Interviewer: The target is an SH3 domain-containing protein from Streptomyces.

Target sequence: MLGATVLTLGTILAATPVAGATDTVARDGRPAVENRGDFAVERSFTTWATNVNVRHNNADYARCNNSPSVANCPNVRGKVNPGESFEAWCQKRGSQTVGGNPYWVYIIRPNFSGWMASYYVDYPDHVLPDTPFC

Starting nanobody: QLQLVESGGGLVQAGGSMRLSCAASRNTFLDIMGWHRQAPGKQRELVAKIIDEIPFYADSVKGRFTISRDNTKNTVYLQMNSLKVEDTAVYYCAAFGTRTRKSYWGQGTQVTVSS

In silico complex, binder last:
Amino acid sequence: MLGATVLTLGTILAATPVAGATDTVARDGRPAVENRGDFAVERSFTTWATNVNVRHNNADYARCNNSPSVANCPNVRGKVNPGESFEAWCQKRGSQTVGGNPYWVYIIRPNFSGWMASYYVDYPDHVLPDTPFC
Amino acid sequence: QLQLVESGGGLVQAGGSMRLSCAASRNTFLDIMGWHRQAPGKQRELVAKIIDEIPFYADSVKGRFTISRDNTKNTVYLQMNSLKVEDTAVYYCAAFGTRTRKSYWGQGTQVTVSS
């Protein structure tokens, strides 16, 4: 019997492009996760709010770091606005809930770093992705 | 030109302890400091890093190593306890200035853990 059914599957080169370039940018605009050997943080975020305070305690780092809040972190080191990305170092529950969100994130900008209430991060959940707990 | 000057290192028995120190020659622009290591035949890996007294550790060293920083001297320390043969590597001090986006590396110091 004639069994010469040649469905030539087009042998597409299944060369998935090794799309290093397309993997080098996260959807929030920062370079892809691959840490630089120089301590690059894993992920960038933005804020939905204007003039968001970034805080620390210049006299008592431990008080602020152990339990972030406005009271424990009285010094404003800088502000962030929409369109100004920042890198997340780590996150934890603070002693002050802001907008129903008990988490705070330690963020890094070129000119300042400090704690920010996670409520203001442009992300739908309380806990941020790709951001370790400290 | 900023320089990172490492001290410490050497030979230690498994289960022992050792402390590494690294001082920056200038006291500015070093927001992040830390340690990487490279064992023979392996890629350089992060050991620990610190910003504003908030440490981060590689999983392989958590609970055994402690990073700390003296803000008045711009000096970072790595206290290594419960050392294992697998910790044998060249340890590099590193720093990063967030404003300048520049990375700095020390020359490295050998740590050898003997069984």

Designer: Every structure and outcome here comes from computation, with nothing measured in a lab.

Interviewer: Numbering sequentially along each chain, what does I51T in the binder's CDR2 do?

Designer: It ranks far lower than the start and is dropped. Ile51 lies against the target's Trp89, Tyr106 and Ile108, while threonine reaches only Trp89. The binder moves, and its Asp52 loses contacts too. Threonine is probably too small and polar for this hydrophobic patch.

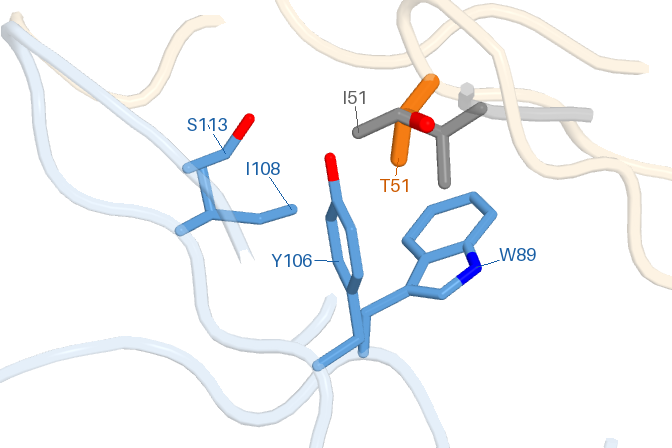
I51T, with the old side chain gray, the new one orange, and target residues Trp89, Tyr106, Ile108 and Ser113 blue. The close-ups each come from a single predicted structure, whose polar contacts are dashed; the text follows the consensus of the predictions, so the two can differ.

Interviewer: And G97S in CDR3?

Designer: It is predicted to be tolerated, with no real gain, so the start remains the working design. The binder repositions, but neither residue makes lasting contact with the target.

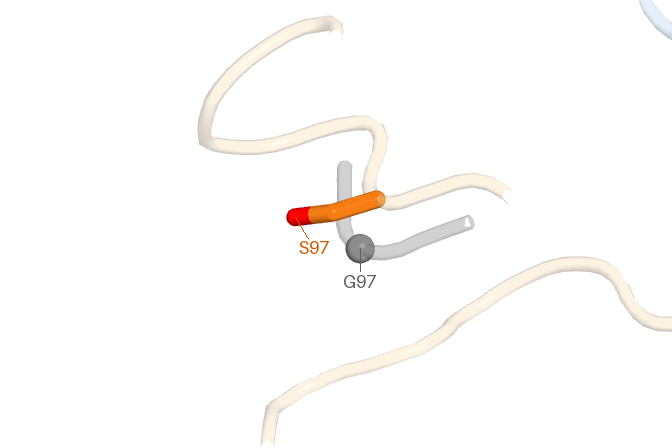
G97S, with no target residue near enough to draw.

Interviewer: What about E53V in CDR2, with A94F and R101H in CDR3?

Designer: That design comes out far behind in the prediction. Originally, Glu53 touches target Tyr61, Ala94 touches target Phe39, and Arg101 forms a salt bridge with target Glu87. The variant cannot be placed reliably, so its contacts cannot tell us which substitution is responsible.

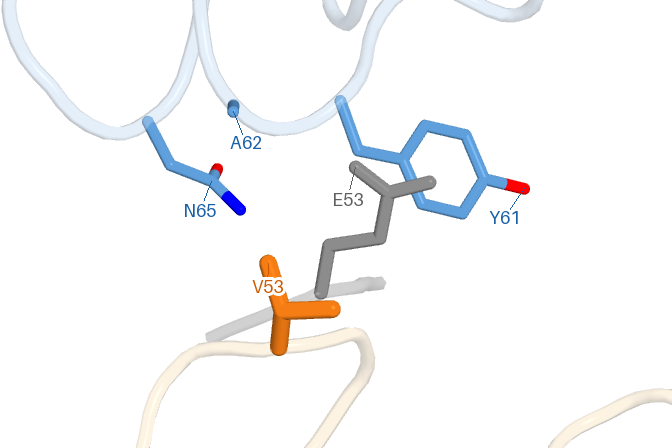
E53V beside target Tyr61, Ala62 and Asn65.

Interviewer: How do M33D, K49Y and A94T fare, one in each CDR?

Designer: Together they are predicted to be very damaging. All three original residues border target Phe39, Met33 only marginally, and Lys49 also meets target Trp89. Altering charge and shape around those rings may spoil the fit, but no dependable model of the new complex emerges.

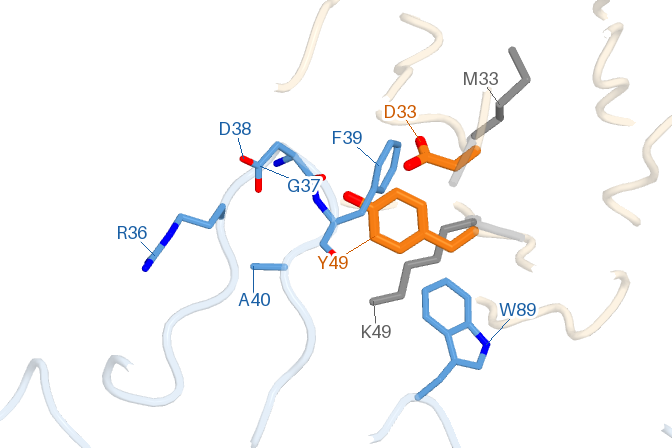
K49Y and M33D laid onto the earlier pose, near target Asp38, Phe39 and Trp89.

Interviewer: And I50W, I54A and R101E?

Designer: They rank far lower, leaving the binder's placement uncertain. Ile50 only grazes target Trp89, but Ile54 nestles among target Asn65, Trp89, Tyr106, Trp115 and Cys134. Alanine would probably underfill that pocket, and Glu101 could repel target Glu87, the arginine's former partner. These effects cannot be separated.

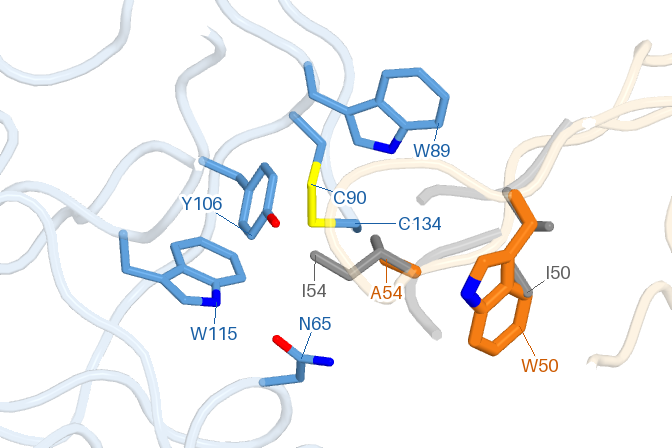
I54A and I50W laid onto the earlier pose, with target Asn65, Trp89, Tyr106 and Trp115.

Interviewer: What happens with D52Y, T98L and R99M?

Designer: The combination is predicted to diminish binding. Asp52 has a salt bridge to target Arg77 and hydrogen bonds to target Tyr106 and Asn65, whereas tyrosine keeps only a contact with target Tyr61. In CDR3, positions 98 and 99 both lose hydrogen bonds to the backbone of target Pro110. The missing polar interactions plausibly explain the decline.

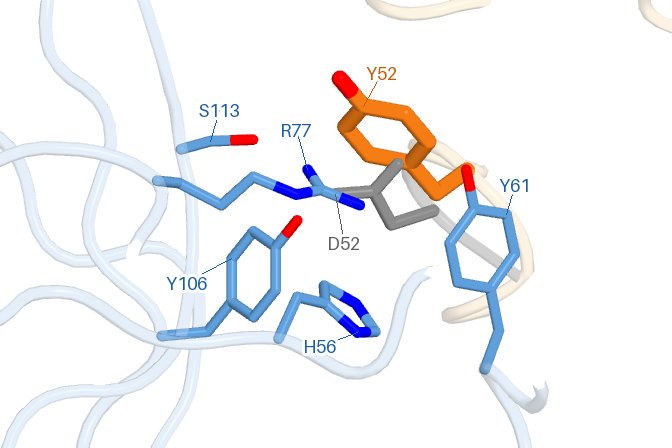
D52Y among target His56, Tyr61, Arg77 and Tyr106.

Interviewer: How about I54Y with T98F and R99T?

Designer: This design ranks far lower. Tyr54 stays in the pocket and even hydrogen-bonds to target Asn65, but the binder moves and its Asp52 trades the salt bridge for new hydrogen bonds. Phe98 leaves target Ile108 and Pro110 for neighboring residues, and Thr99 has no stable partner. New local contacts apparently fail to repay the wider disruption.

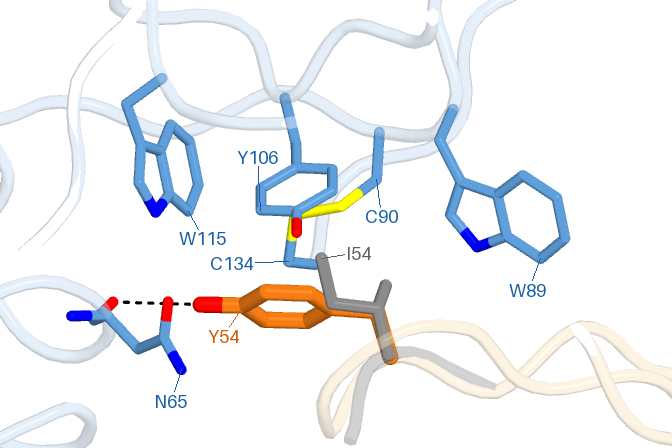
I54Y with target Asn65, Trp89, Tyr106 and Trp115, the old binder laid onto the new pose.

Interviewer: What do D52Q, E53V and A94W give?

Designer: They come out behind in the prediction. Gln52 hydrogen-bonds to target Arg77 but lacks the charge for a salt bridge, while Val53 still touches target Tyr61. Trp94 reaches target Phe39 and Ala40, yet the binder's Ile32 and His36 lose hold of Phe39, perhaps displaced by the larger ring.

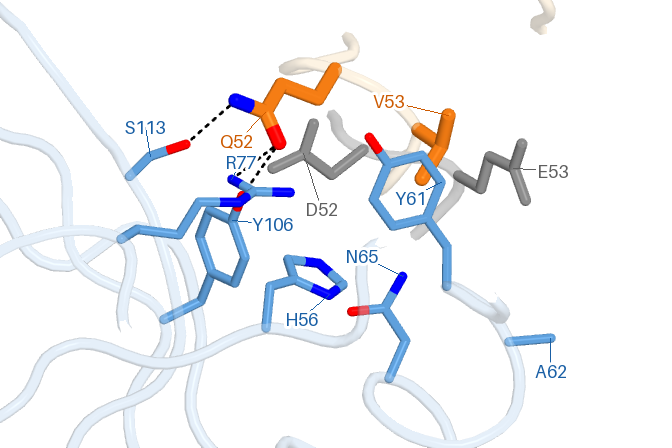
D52Q and E53V near target Tyr61, Arg77, Tyr106 and Ser113.

Interviewer: And I51M, E53K and S103T?

Designer: They rank lower, so the working design is still the start. Met51 and Lys53 keep their predecessors' partners, and Thr103 just brushes target Asn35 and Phe39. Elsewhere, binder Asp52 parts from target His56, and binder Arg99 loses its backbone bond to target Pro110. The contacts point to no single cause.

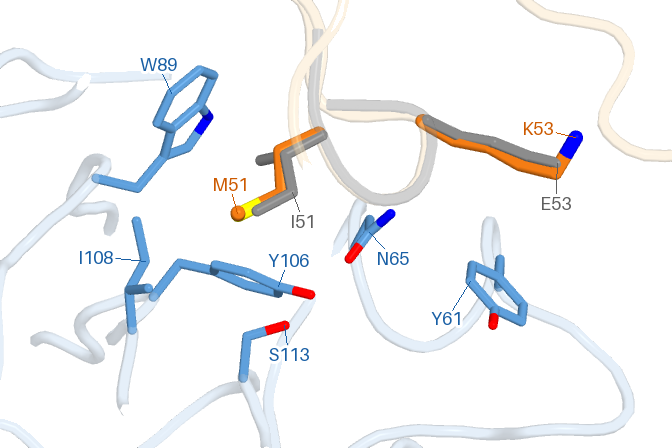
I51M and E53K with target Tyr61, Trp89, Tyr106 and Ile108, the old binder laid onto the new pose.

Interviewer: What does I51L do alone?

Designer: It is predicted to boost binding and enters the working design. Leucine meets the same target residues as isoleucine: Trp89, Tyr106 and Ile108. Some contacts elsewhere disappear, including those from CDR3 to target Pro110, so contacts alone don't explain the gain. Leucine's different branching may simply suit the patch better.

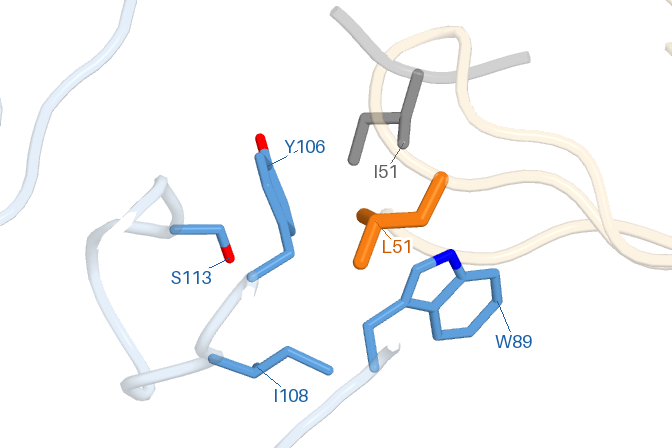
I51L against target Trp89, Tyr106 and Ile108.

Interviewer: From there, what about L51F, A94D and F96L?

Designer: That set is predicted to be severely damaging and is discarded. Beforehand, Leu51 sits on its hydrophobic patch, Ala94 against target Phe39, and Phe96 against target Arg36. Afterward, there is no trustworthy arrangement to inspect. A ring at 51 may be too bulky, or a charge at 94 unwelcome beside Phe39.

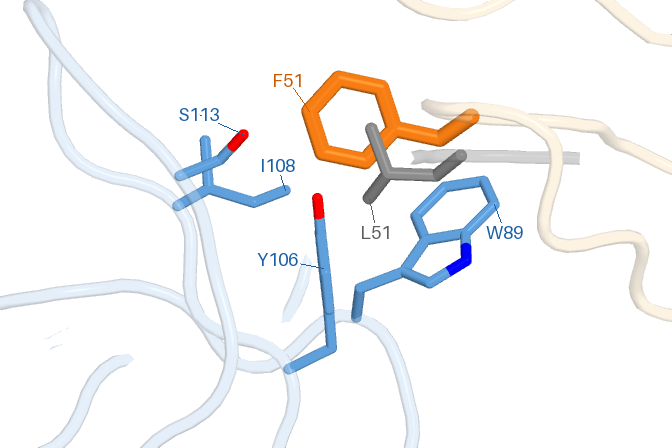
L51F beside target Trp89, Tyr106 and Ile108.

Interviewer: And F96L with L30S and S103E?

Designer: This comes out ahead in the prediction, and all three join the working design. Position 96 moves from target Arg36 to target Phe39 and Ala40, natural partners for leucine. Positions 30 and 103 make no persistent contact before or after. As the binder resettles, its Lys49 gains a hydrogen bond to the backbone of target Asp38, while its Leu46 leaves Phe39. Leu96 is a plausible contributor, though no design isolates it.

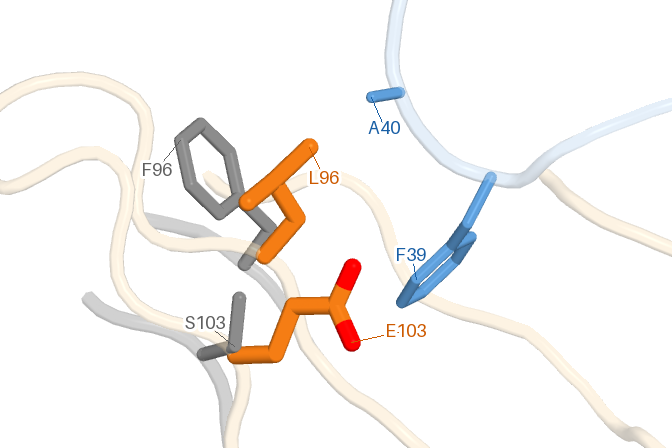
F96L and S103E with target Phe39 and Ala40, the old binder laid onto the new pose.

Interviewer: What follows from F56L, G97S and T98K?

Designer: They are predicted to be advantageous, and all are carried forward. Leu56 retains target Trp89 and Pro132 but gives up Cys90, and Ser97 has no regular partner. Lys98 keeps the contact with target Ile108 and adds a hydrogen bond to target Ser113, as suits a long carbon chain with a polar tip. Binder Asp52 also regains its salt bridge to target Arg77 while leaving target His56. The credit belongs to the group.

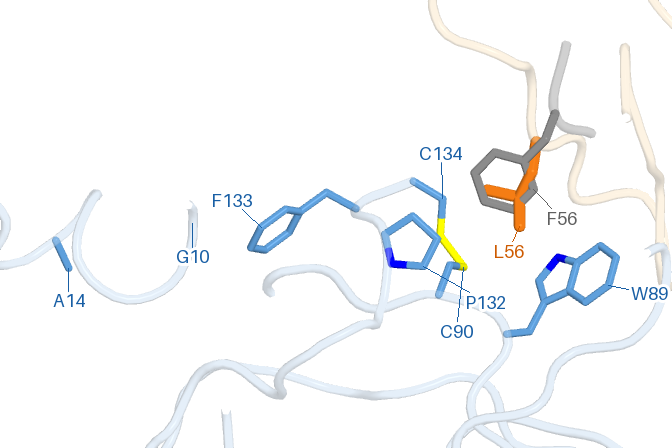
F56L near target Trp89, Cys90 and Pro132.

Interviewer: How do I32V, K49A and A95F compare?

Designer: They rank lower and are not kept. Ile32 and Lys49 each span target Phe39 and Trp89, but their shorter replacements reach only Trp89, and the lysine's hydrogen bond to the Phe39 backbone goes too. Phe95 merely skims Phe39, as alanine does. A looser grip on that ring is the likely cost.

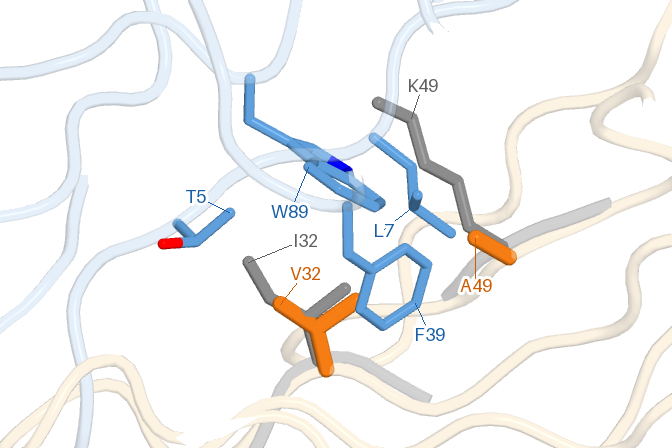
K49A and I32V with target Phe39 and Trp89, the old binder laid onto the new pose.

Interviewer: What about I54L?

Designer: It ranks about level, so the working design keeps Ile54. Leucine no longer reaches target Cys134, and binder Arg99 loses a hydrogen bond to target Asn111. The other pocket contacts and the backbone hydrogen bond to target Trp89 survive, suggesting that a similarly sized aliphatic residue suffices.

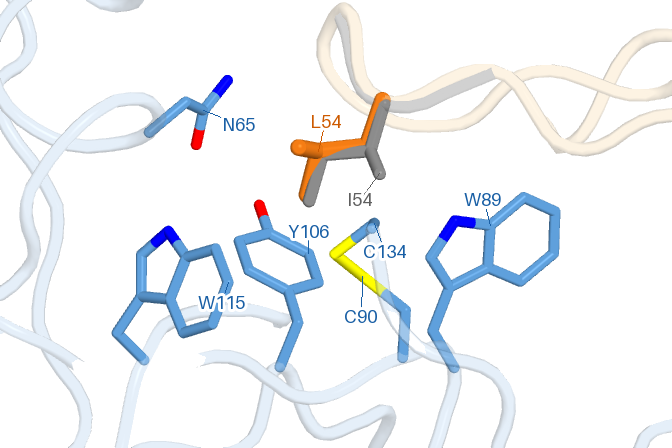
I54L among target Trp89, Tyr106, Trp115 and Cys134, the old binder laid onto the new pose.

Interviewer: And K49W, E53N and A95K?

Designer: They are predicted to diminish binding sharply. Trp49 touches target Asp38, Phe39 and Trp89 but lacks the lysine's hydrogen bond. Asn53 scarcely reaches target Tyr61, position 95 stays peripheral, and binder Leu96 loses target Ala40. These modest changes don't fully explain so large a drop.

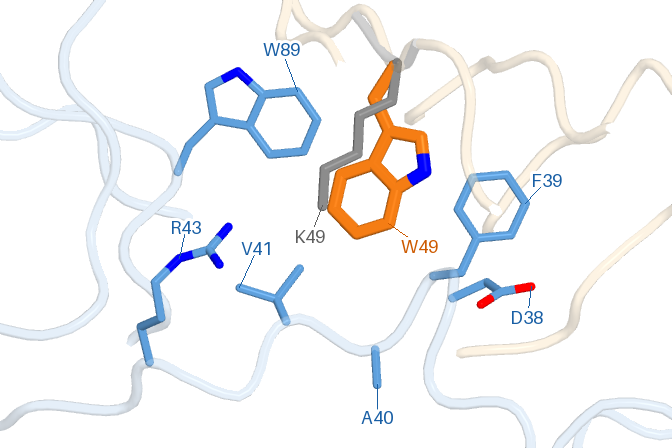
K49W near target Asp38, Phe39 and Trp89, the old binder laid onto the new pose.

Interviewer: Which design is best overall?

Designer: The one carrying L30S, I51L, F56L, F96L, G97S, T98K and S103E. It ranks far higher than the start, and its interface is predicted with confidence.

Final sequence: QLQLVESGGGLVQAGGSMRLSCAASRNTFSDIMGWHRQAPGKQRELVAKILDEIPLYADSVKGRFTISRDNTKNTVYLQMNSLKVEDTAVYYCAALSKRTRKEYWGQGTQVTVSS

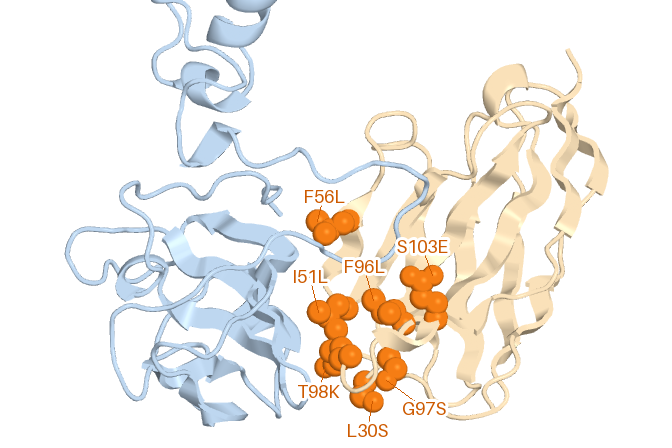
The final complex, with the target pale blue, the binder pale orange, and side chains that differ from the start as orange spheres.

Interviewer: So what does this target want from a binder?

Designer: The predictions favor medium-sized aliphatic side chains in CDR2 against the target's Trp89 and Tyr106: leucine at binder position 51, and isoleucine or leucine at 54. Between them, they favor Asp52, whose charge pairs with target Arg77.

Target Phe39 is the other focus, enclosed by the binder's Ile32, His36, Lys49, a small Ala94 and Leu96, with the lysine also bonding to the target backbone. Around these, the best design sets Leu56 against target Trp89 and Pro132, Lys98 against target Ile108 and Ser113, and Arg101 opposite target Glu87.

The clearest thing to avoid is a small polar residue such as threonine at 51. Designs also rank lower when they replace Lys49, Asp52, Glu53 or Arg101, enlarge Ala94, or put alanine or tyrosine at 54, though those warnings all come from combined substitutions. Overall, the predictions favor refining hydrophobic shape while preserving the charged partners around it.